# Fitting a nanobody to prefoldin subunit 3

A tyrosine stands on a helix of prefoldin subunit 3, offering a ring to rest against and a hydroxyl for hydrogen bonding. Around it, the site takes in a second helix and a pair of strands joined by a short loop. Our binder is a nanobody of 113 residues. All structures and binding outcomes here are computed predictions, and none has been measured.

The target sequence: STAKDITLKYTIIYNMKKYKIKQMLEILKYMQKKKETTNSMETRFLLADNLYCKASVPPTDKVCLWLGANVMLEYDIDKAQTLLEKNLSTATKNIDALKEDLDFLRDQFTTTEVNMARVYNWDVKRRNKDDSTKSKV

The starting nanobody: EVQLVESGGGVVQPGGSLRLSCVASRISVGGLVMAWYRQTPGNQRDWLATIVFDGTTKYADSVKGRFTVSRDNAKNTVYLQMNSLRPEDTALYYCRDEIFEYWGQGTLVTVSS

Predicted complex (target, then binder):
């Protein structure tokens, strides 16, 4: 149960990371298209109660990735895509491995429950046989 | 299951050196962002060094120039080379997978005369 709970926890964590990586890759693909067309990206910031500020973001071929702790690094979009695709592959492999562990643990738990029931039934049959052949005091 | 196991800690005199190892199982260090942290009693874990999957390294100011992080993908191991050790480097040292947030159990380093 504790091993299953830990495995389930990390499965959830890996799926969340996989989803986040996919979102970042989609944004990078969009930025690549905007760079190729030299179009600025227009956006609006909500400042207060239905008041917005318009902004124009010029095309760029650079992004910064926050990689934990105090580590933020600048990458070309192409390089960032390559690194994130490698992370996505790793996340997918780890998720598949954890799913196999969960399936194994589930099967092992079921097997143990069945074996415990079989031992119990054998013990009941053994006691009943012993009781029926016992001499009385 | 995924495990990170640190080793190489021990007792060393000031000015000495140690190399810590972090061996991973069921997770590849070559595709990840791996980091070293340390913890003294009663305090939070302090970040020390990071190695990114492309080989880029970053260090906390307190250890820059003295500590070097490296990786051997064939052995699935991350190293922390610690030189010019000081008494304030005495701590429990941990490796961590920054992408998937796995922690090791730690290895103790004691720097004393």
């Amino acid at each position: 149960s504790t091993a299953k709970d830990i495995t389930l926890k990390y499965t959830i964590i890996y799926n969340m990371k996989k989803y986040k990586i996919k979102q970042m890759l989609e944004i990078l693909k969009y930025m690549q298209k905007k760079k190729e067309t030299t179009n600025s990206m227009e956006t609006r910031f909500l400042l207060a109660d239905n008041l917005y500020c318009k902004a124009s973001v010029p095309p760029t071929d650079k992004v910064c990735l926050w990689l934990g702790a105090n580590v933020m690094l600048e990458y070309d979009i192409d390089k960032a895509q390559t690194l994130l695709e490698k992370n996505l592959s790793t996340a997918t492999k780890n998720i598949d491995a954890l799913k196999e562990d969960l399936d194994f643990l589930r099967d092992q738990f079921t097997t143990t429950e069945v074996n415990m029931a079989r031992v119990y039934n054998w013990d009941v049959k053994r006691r009943n046989k012993d009781d029926s052949t016992k001499s009385k005091v | 299951e995924v495990q990170l196991v640190e080793s190489g800690g021990g007792v060393v005199q000031p000015g000495g050196s140690l190399r810590l190892s972090c061996v991973a199982s069921r997770i590849s260090v070559g595709g990840l962002v791996m980091a070293w942290y340390r913890q003294t009693p009663g305090n939070q874990r302090d970040w020390l060094a990071t190695i990114v999957f492309d080989g880029t390294t970053k260090y906390a100011d307190s250890v820059k120039g003295r500590f070097t992080v490296s990786r051997d993908n064939a052995k699935n191991t991350v190293y922390l080379q610690m030189n010019s050790l000081r008494p304030e480097d005495t701590a429990l040292y941990y490796c961590r997978d920054e992408i998937f947030e796995y922690w090791g159990q730690g290895t103790l380093v004691t720097v004393s005369s």

Residues are numbered sequentially along each chain, without an antibody numbering scheme. Initially, the nanobody's CDR1 and CDR3 loops meet the target's helices, while CDR2 lies mostly against its strands. Each step mutates the incumbent, the best nanobody so far, and is compared with it.

## Step 1: Gly31→Leu + Lys58→His

Problem: What do leucine in CDR1 and histidine in CDR2 bring?

Solution: Predicted affinity falls, and the incumbent stays. Gly31 originally grazes the target's Lys86, Asn87 and Thr90, while Lys58 rests on target Val71. The variant has no reliable pose, so its contacts cannot be read. Leucine may crowd the helix, though histidine could also be responsible.

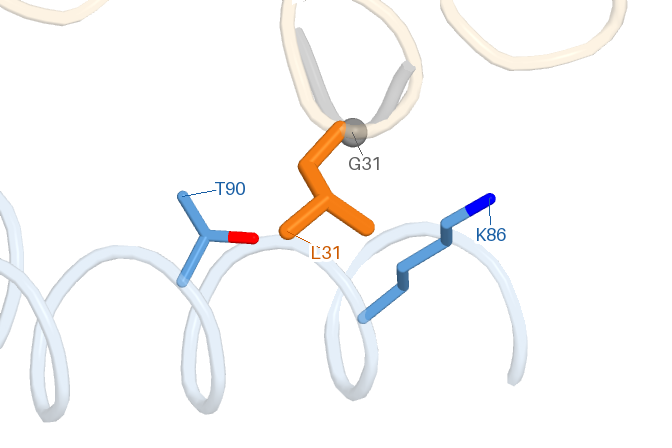
Gly31→Leu overlaid on the earlier pose near target Lys86 and Thr90, with old side chains gray, new ones orange and target residues blue. Dashes in these pictures mark polar contacts in a single prediction; only those that persist from model to model count as bonds in the text.

## Step 2: Gly31→His + Asp54→His

Problem: How does a histidine in each of CDR1 and CDR2 fare?

Solution: The variant scores below the incumbent and is dropped. Before mutation, Asp54 only brushes the target's Tyr75 and Lys79. Again no dependable pose emerges. Both pairs so far give position 31 a side chain, suggesting little room there.

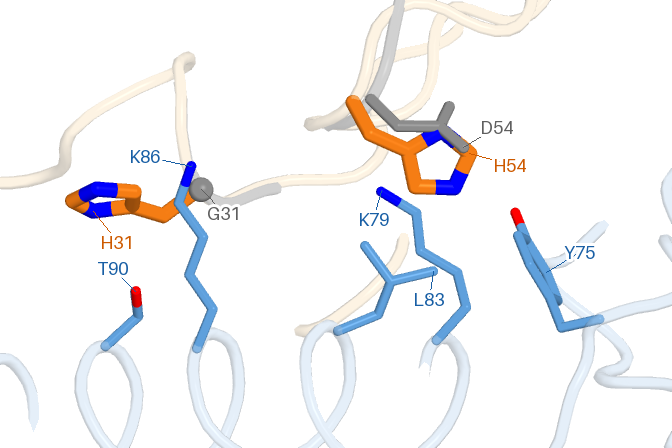
Gly31→His + Asp54→His overlaid on the earlier pose near target Tyr75, Lys79, Lys86 and Thr90.

## Step 3: Ile99→Val + Phe100→Ile

Problem: What happens with smaller hydrophobic side chains in CDR3?

Solution: Predicted affinity holds about level, and the incumbent remains. Val99 settles against target Lys17, which isoleucine only skims. Ile100 trades phenylalanine's contacts with target Lys17 and Ala91 for Tyr10 and Ile13, keeping Tyr14. One nonpolar fit apparently substitutes for another.

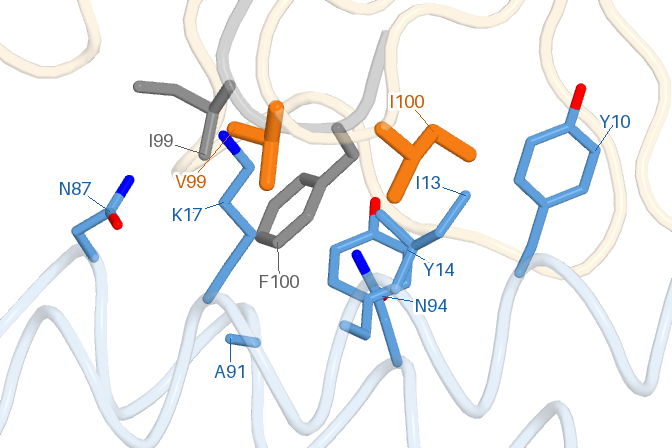
Ile99→Val + Phe100→Ile beside target Tyr10, Ile13, Tyr14 and Lys17.

## Step 4: Ile99→Glu + Phe100→Ala

Problem: How about an acid and an alanine at those positions?

Solution: The modelled interaction gets much stronger, making this the incumbent. Glu99 lies against target Lys17, a complementary charge, although the nanobody's Glu101 loses its salt bridge to that lysine. Ala100 touches target Tyr10, and the nanobody's Val2 and Ile27 now reach it too. Removing the phenyl ring may let the loops settle closer, but neither mutation is tested alone.

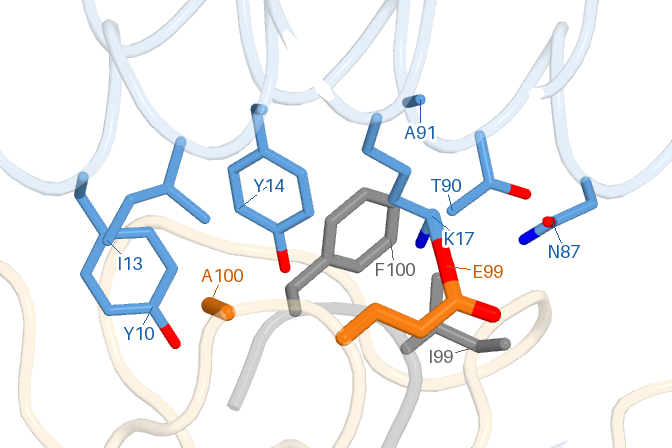
Ile99→Glu + Phe100→Ala near target Tyr10, Tyr14 and Lys17.

## Step 5: Glu98→Gln + Tyr102→Thr

Problem: What do two neutral, polar replacements do in CDR3?

Solution: The calculation disfavors them, so the incumbent stands. Gln98 makes fuller contact with target Ala69 than glutamate does. Thr102 hydrogen-bonds to target Tyr10 but lacks tyrosine's reach to Ile6, and the nanobody's Ile27 slips off Tyr10. The new polar contact may not repay that lost nonpolar cover.

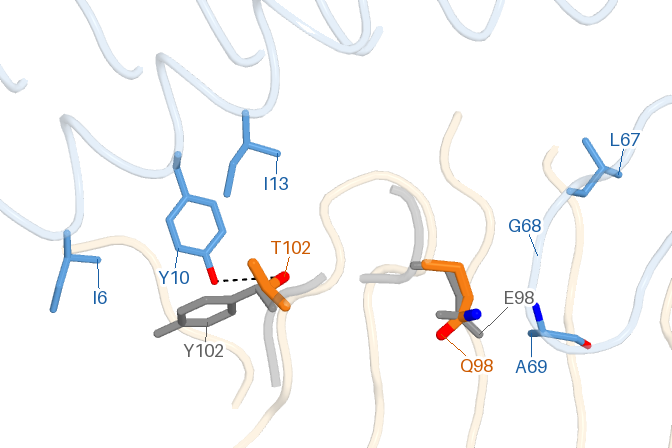
Glu98→Gln + Tyr102→Thr with target Ile6, Tyr10 and Ala69.

## Step 6: Leu32→Phe + Tyr102→Arg

Problem: How does the site take a ring in CDR1 and a positive charge in CDR3?

Solution: Predicted affinity falls sharply, and the pair is discarded. Phe32 keeps leucine's contact with target Tyr14 but exchanges Thr90 for Lys17. The nanobody's Gly31 loses its backbone hydrogen bond to target Asn87, hinting that the ring displaces CDR1. Arg102, like threonine before it, misses target Ile6.

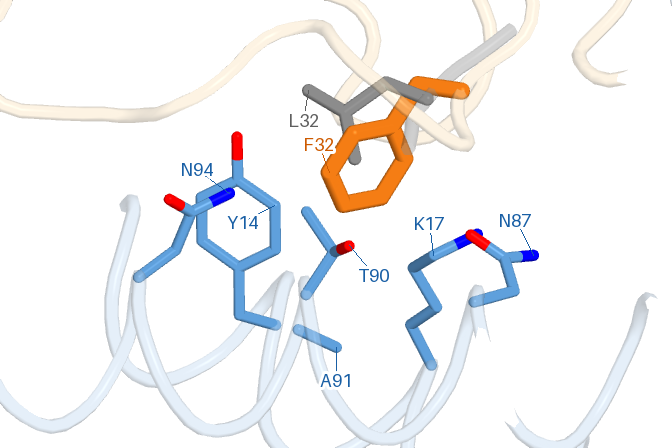
Leu32→Phe among target Tyr14, Lys17, Asn87 and Thr90.

## Step 7: Ser28→Asn + Lys58→Arg

Problem: Do conservative swaps in CDR1 and CDR2 matter?

Solution: The modelled interaction is essentially unchanged, as is the incumbent. Position 28 still bonds to target Asn94 through the backbone, which needs no particular side chain. Arg58 covers target Val71 and Leu73 just as lysine does, presumably with its similar hydrocarbon stem.

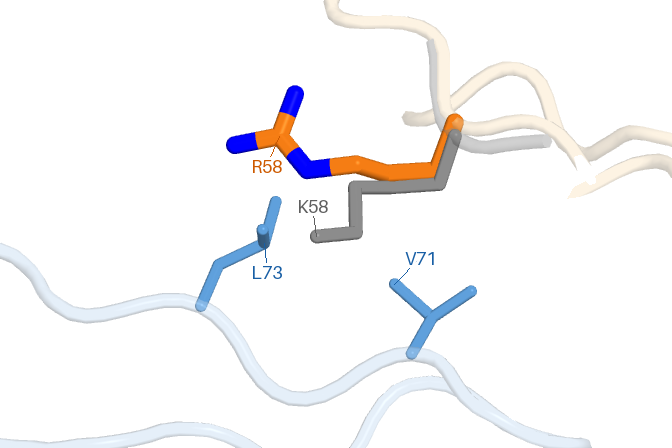
Lys58→Arg beside target Val71 and Leu73.

## Step 8: Ser28→Thr + Thr50→His

Problem: What follows from branching position 28 and putting a ring in CDR2?

Solution: The variant scores far below the incumbent and is set aside. Thr28 retains the bond to target Asn94, and His50 still meets target Val71. Elsewhere, the nanobody's Ile27 and Asp97 let go of target Tyr10, and its Lys58 leaves target Leu73. The bulkier histidine may shift the whole nanobody.

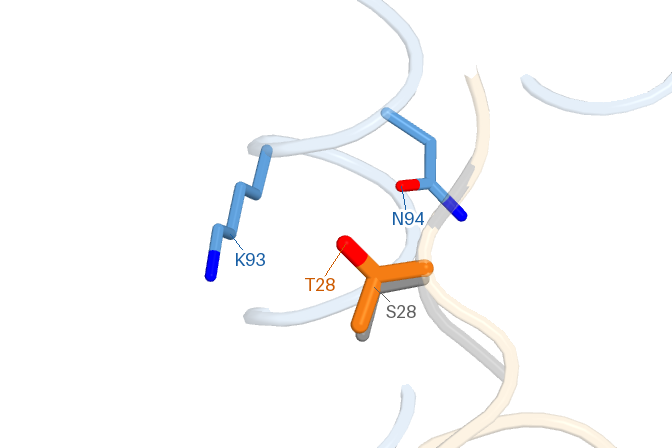
Ser28→Thr next to target Lys93 and Asn94.

## Step 9: Asp54→Glu + Glu99→Ile

Problem: What if CDR2's acid lengthens while position 99 returns to isoleucine?

Solution: Predicted affinity is lower, so Asp54 and Glu99 stay. Glu54 keeps contact with target Leu83 and adds a hydrogen bond to Tyr75. Ile99 touches target Tyr14 and Lys17 but offers the lysine no opposite charge. That loss may outweigh the added contacts, as might the nanobody's Leu32 leaving target Thr90.

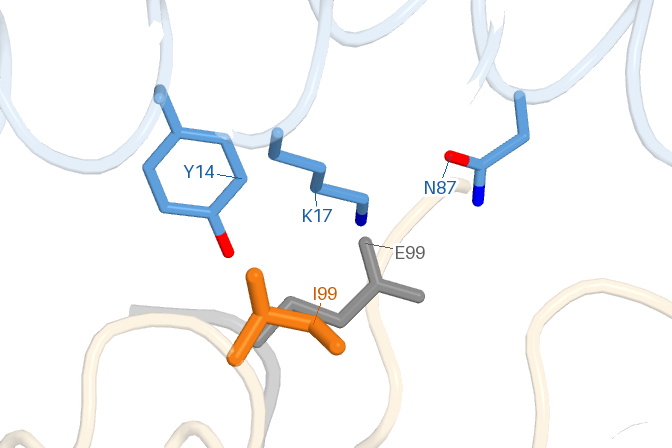
Glu99→Ile near target Tyr14, Lys17 and Asn87.

## Step 10: Ser28→Arg + Gly31→Val

Problem: How does CDR1 respond to two larger residues?

Solution: The modelled interaction gets much weaker, and the incumbent holds. Its Ser28 and Gly31 make backbone hydrogen bonds to target Asn94 and Asn87 respectively, whereas the variant finds no trustworthy pose. Every replacement of Gly31 has ended this way, suggesting that the close approach needs glycine, though each comes with a second mutation.

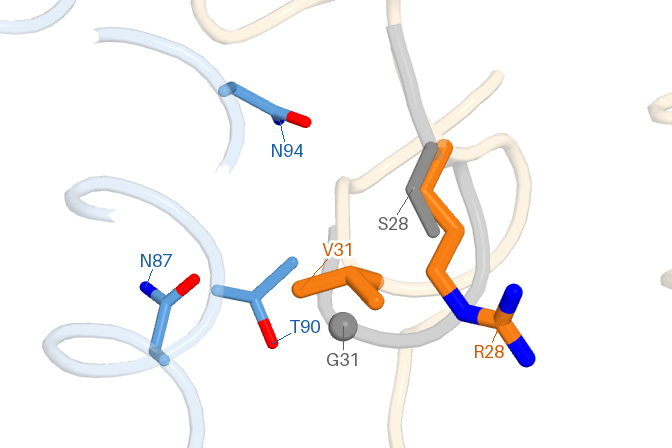
Ser28→Arg + Gly31→Val by target Asn87, Thr90 and Asn94.

## Step 11: Thr56→Asp + Ala100→Phe

Problem: What comes of a new acid in CDR2 and phenylalanine's return to CDR3?

Solution: This pair is disfavored by the calculation and goes no further. Asp56 swaps threonine's contact with target Leu73 for a hydrogen bond to Tyr75. Phe100 moves from target Tyr10 to Ile13 and Tyr14, while the nanobody's Asp97 loses its hydrogen bonds to Tyr10 and Tyr14. The ring plausibly obstructs its neighbors.

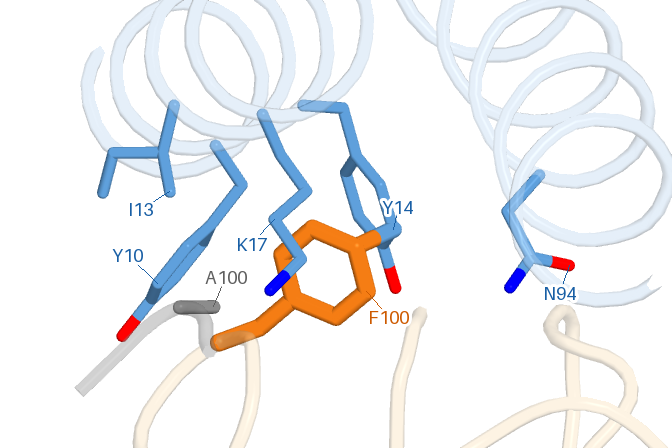
Ala100→Phe among target Tyr10, Ile13 and Tyr14.

## Step 12: Val52→Ala + Asp97→Ile

Problem: What happens when CDR2 loses some bulk and CDR3 loses a charge?

Solution: Predicted affinity drops steeply, leaving the incumbent in place. Val52 normally rests on target Leu67, and Asp97 hydrogen-bonds to target Tyr10 and Tyr14. Alanine has less reach, and isoleucine's side chain cannot form such bonds. With no credible pose, either loss could be the cause.

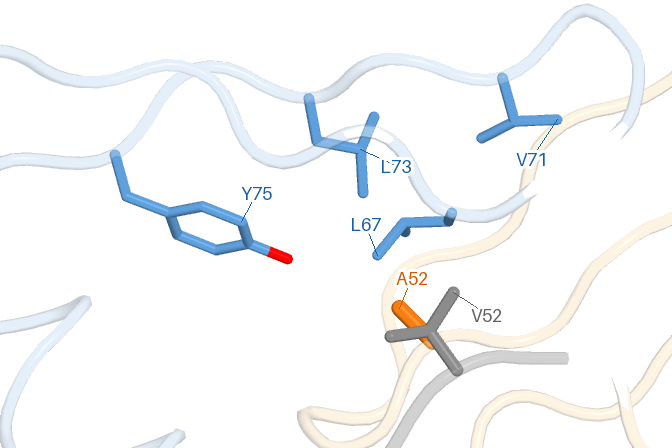
Val52→Ala facing target Leu67, Val71, Leu73 and Tyr75.

## Step 13: Val33→Trp + Ala100→Lys

Problem: How do tryptophan in CDR1 and lysine in CDR3 fit?

Solution: The variant scores about even with the incumbent and is not adopted. Trp33 keeps valine's contact with target Leu67, bonds to its backbone and reaches Asn87. Lys100 leaves target Tyr10 and only skims Gly68 and Ala69, while the nanobody's Val52 loses target Leu67. Gains and losses seem to cancel.

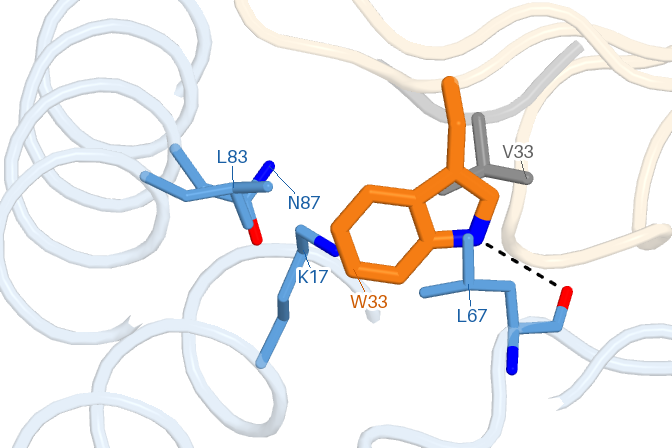
Val33→Trp near target Leu67 and Asn87.

## Step 14: Ser28→Thr + Phe53→Leu

Problem: What does threonine in CDR1 do alongside leucine in CDR2?

Solution: Predicted affinity rises, and both mutations join the incumbent. Thr28 preserves the backbone bond to target Asn94. Leu53 gives up phenylalanine's contact with target Leu67, keeps Leu83 and Asn87, and adds Lys86, perhaps following the helix more comfortably. Threonine's presence here also points to His50 as the likelier problem in step 8.

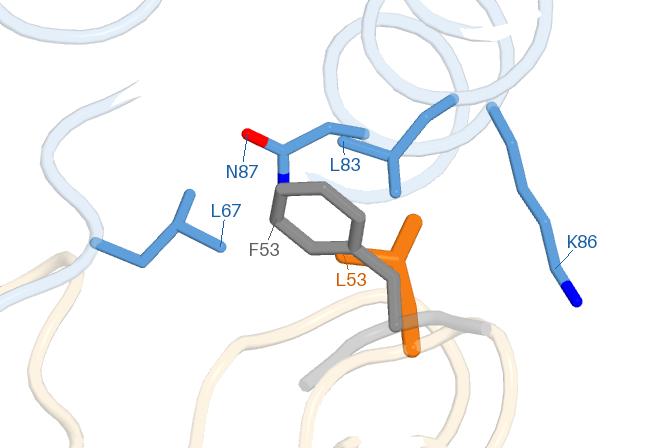
Phe53→Leu beside target Leu67, Leu83, Lys86 and Asn87.

## Step 15: Leu32→Phe + Leu53→Ile

Problem: How does a ring at position 32 combine with isoleucine at 53?

Solution: Predicted affinity is far lower, so both leucines remain. Phe32 leaves target Thr90 for Leu67, Leu83 and Asn87, while Ile53 holds only target Lys86. As in step 6, the nanobody's Gly31 loses its bond to target Asn87, reinforcing the suspicion that Phe32 disturbs CDR1.

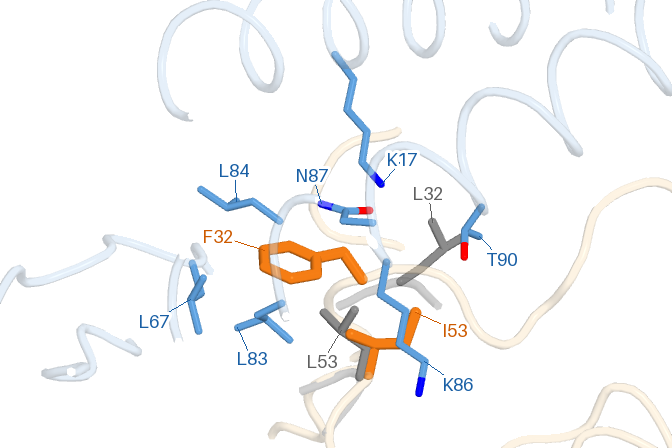
Leu32→Phe + Leu53→Ile among target Leu67, Leu83, Lys86, Asn87 and Thr90.

## Step 16: Glu98→Gly + Ala100→Ile

Problem: What if CDR3 sheds one side chain and enlarges another?

Solution: The modelled interaction gets stronger, and this becomes the incumbent. Where glutamate only brushes target Ala69, Gly98 forms a backbone-to-backbone hydrogen bond, probably because it can approach closely. Ile100 adds target Ile13 to alanine's contacts with Tyr10 and Tyr14. The nanobody's Trp47 and Thr50 also bond to Ala69's backbone, but they do so in the disfavored steps 5 and 15 too, so those bonds alone cannot explain the gain.

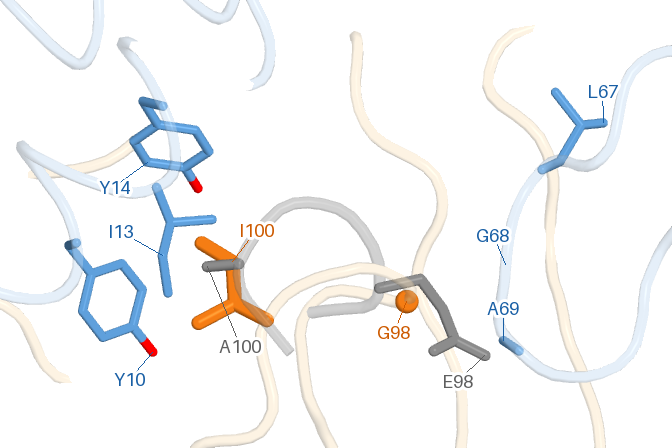
Glu98→Gly + Ala100→Ile with target Tyr10, Ile13, Tyr14 and Ala69.

## The resulting nanobody

The best design carries Ser28→Thr + Phe53→Leu + Glu98→Gly + Ile99→Glu + Phe100→Ile. Its predicted affinity is far higher than the starting nanobody's, with moderate confidence in the modelled interface.

The final sequence: EVQLVESGGGVVQPGGSLRLSCVASRITVGGLVMAWYRQTPGNQRDWLATIVLDGTTKYADSVKGRFTVSRDNAKNTVYLQMNSLRPEDTALYYCRDGEIEYWGQGTLVTVSS

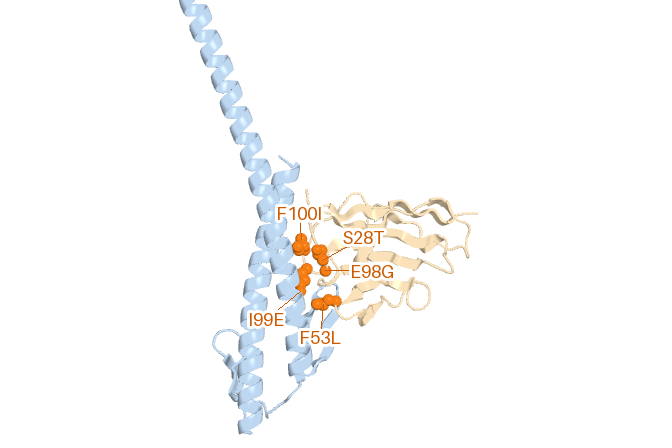
The final complex, with the target pale blue, the nanobody pale orange and side chains that differ from the start as orange spheres.

## What this target wants

The predictions favor nonpolar cover around target Tyr10, supplied by the nanobody's Val2, Ile27, Ile100 and Tyr102, with alanine also serving at 100. They favor acids nearby: Asp97 to hydrogen-bond with target Tyr14, and Glu99 to form a salt bridge with target Lys17.

Along the other helix, the preferred designs keep backbone bonds from nanobody positions 28 and 31 to target Asn94 and Asn87, with a modest polar residue at 28 and glycine at 31. Leucines suit 32 and 53, and the nanobody's Arg26 pairs with target Asp101. At the target's strands and loop, the best model uses compact Thr50, Val52 and Thr56, with Gly98 bonding to target Ala69.

The calculations argue against side chains at nanobody position 31, rings at 32, 50 and 100, and giving up Val52, Asp97 or Tyr102. Because every mutation comes in a pair, these preferences remain inferences. Overall, the predictions favor side chains that fit while leaving their neighbors' contacts intact.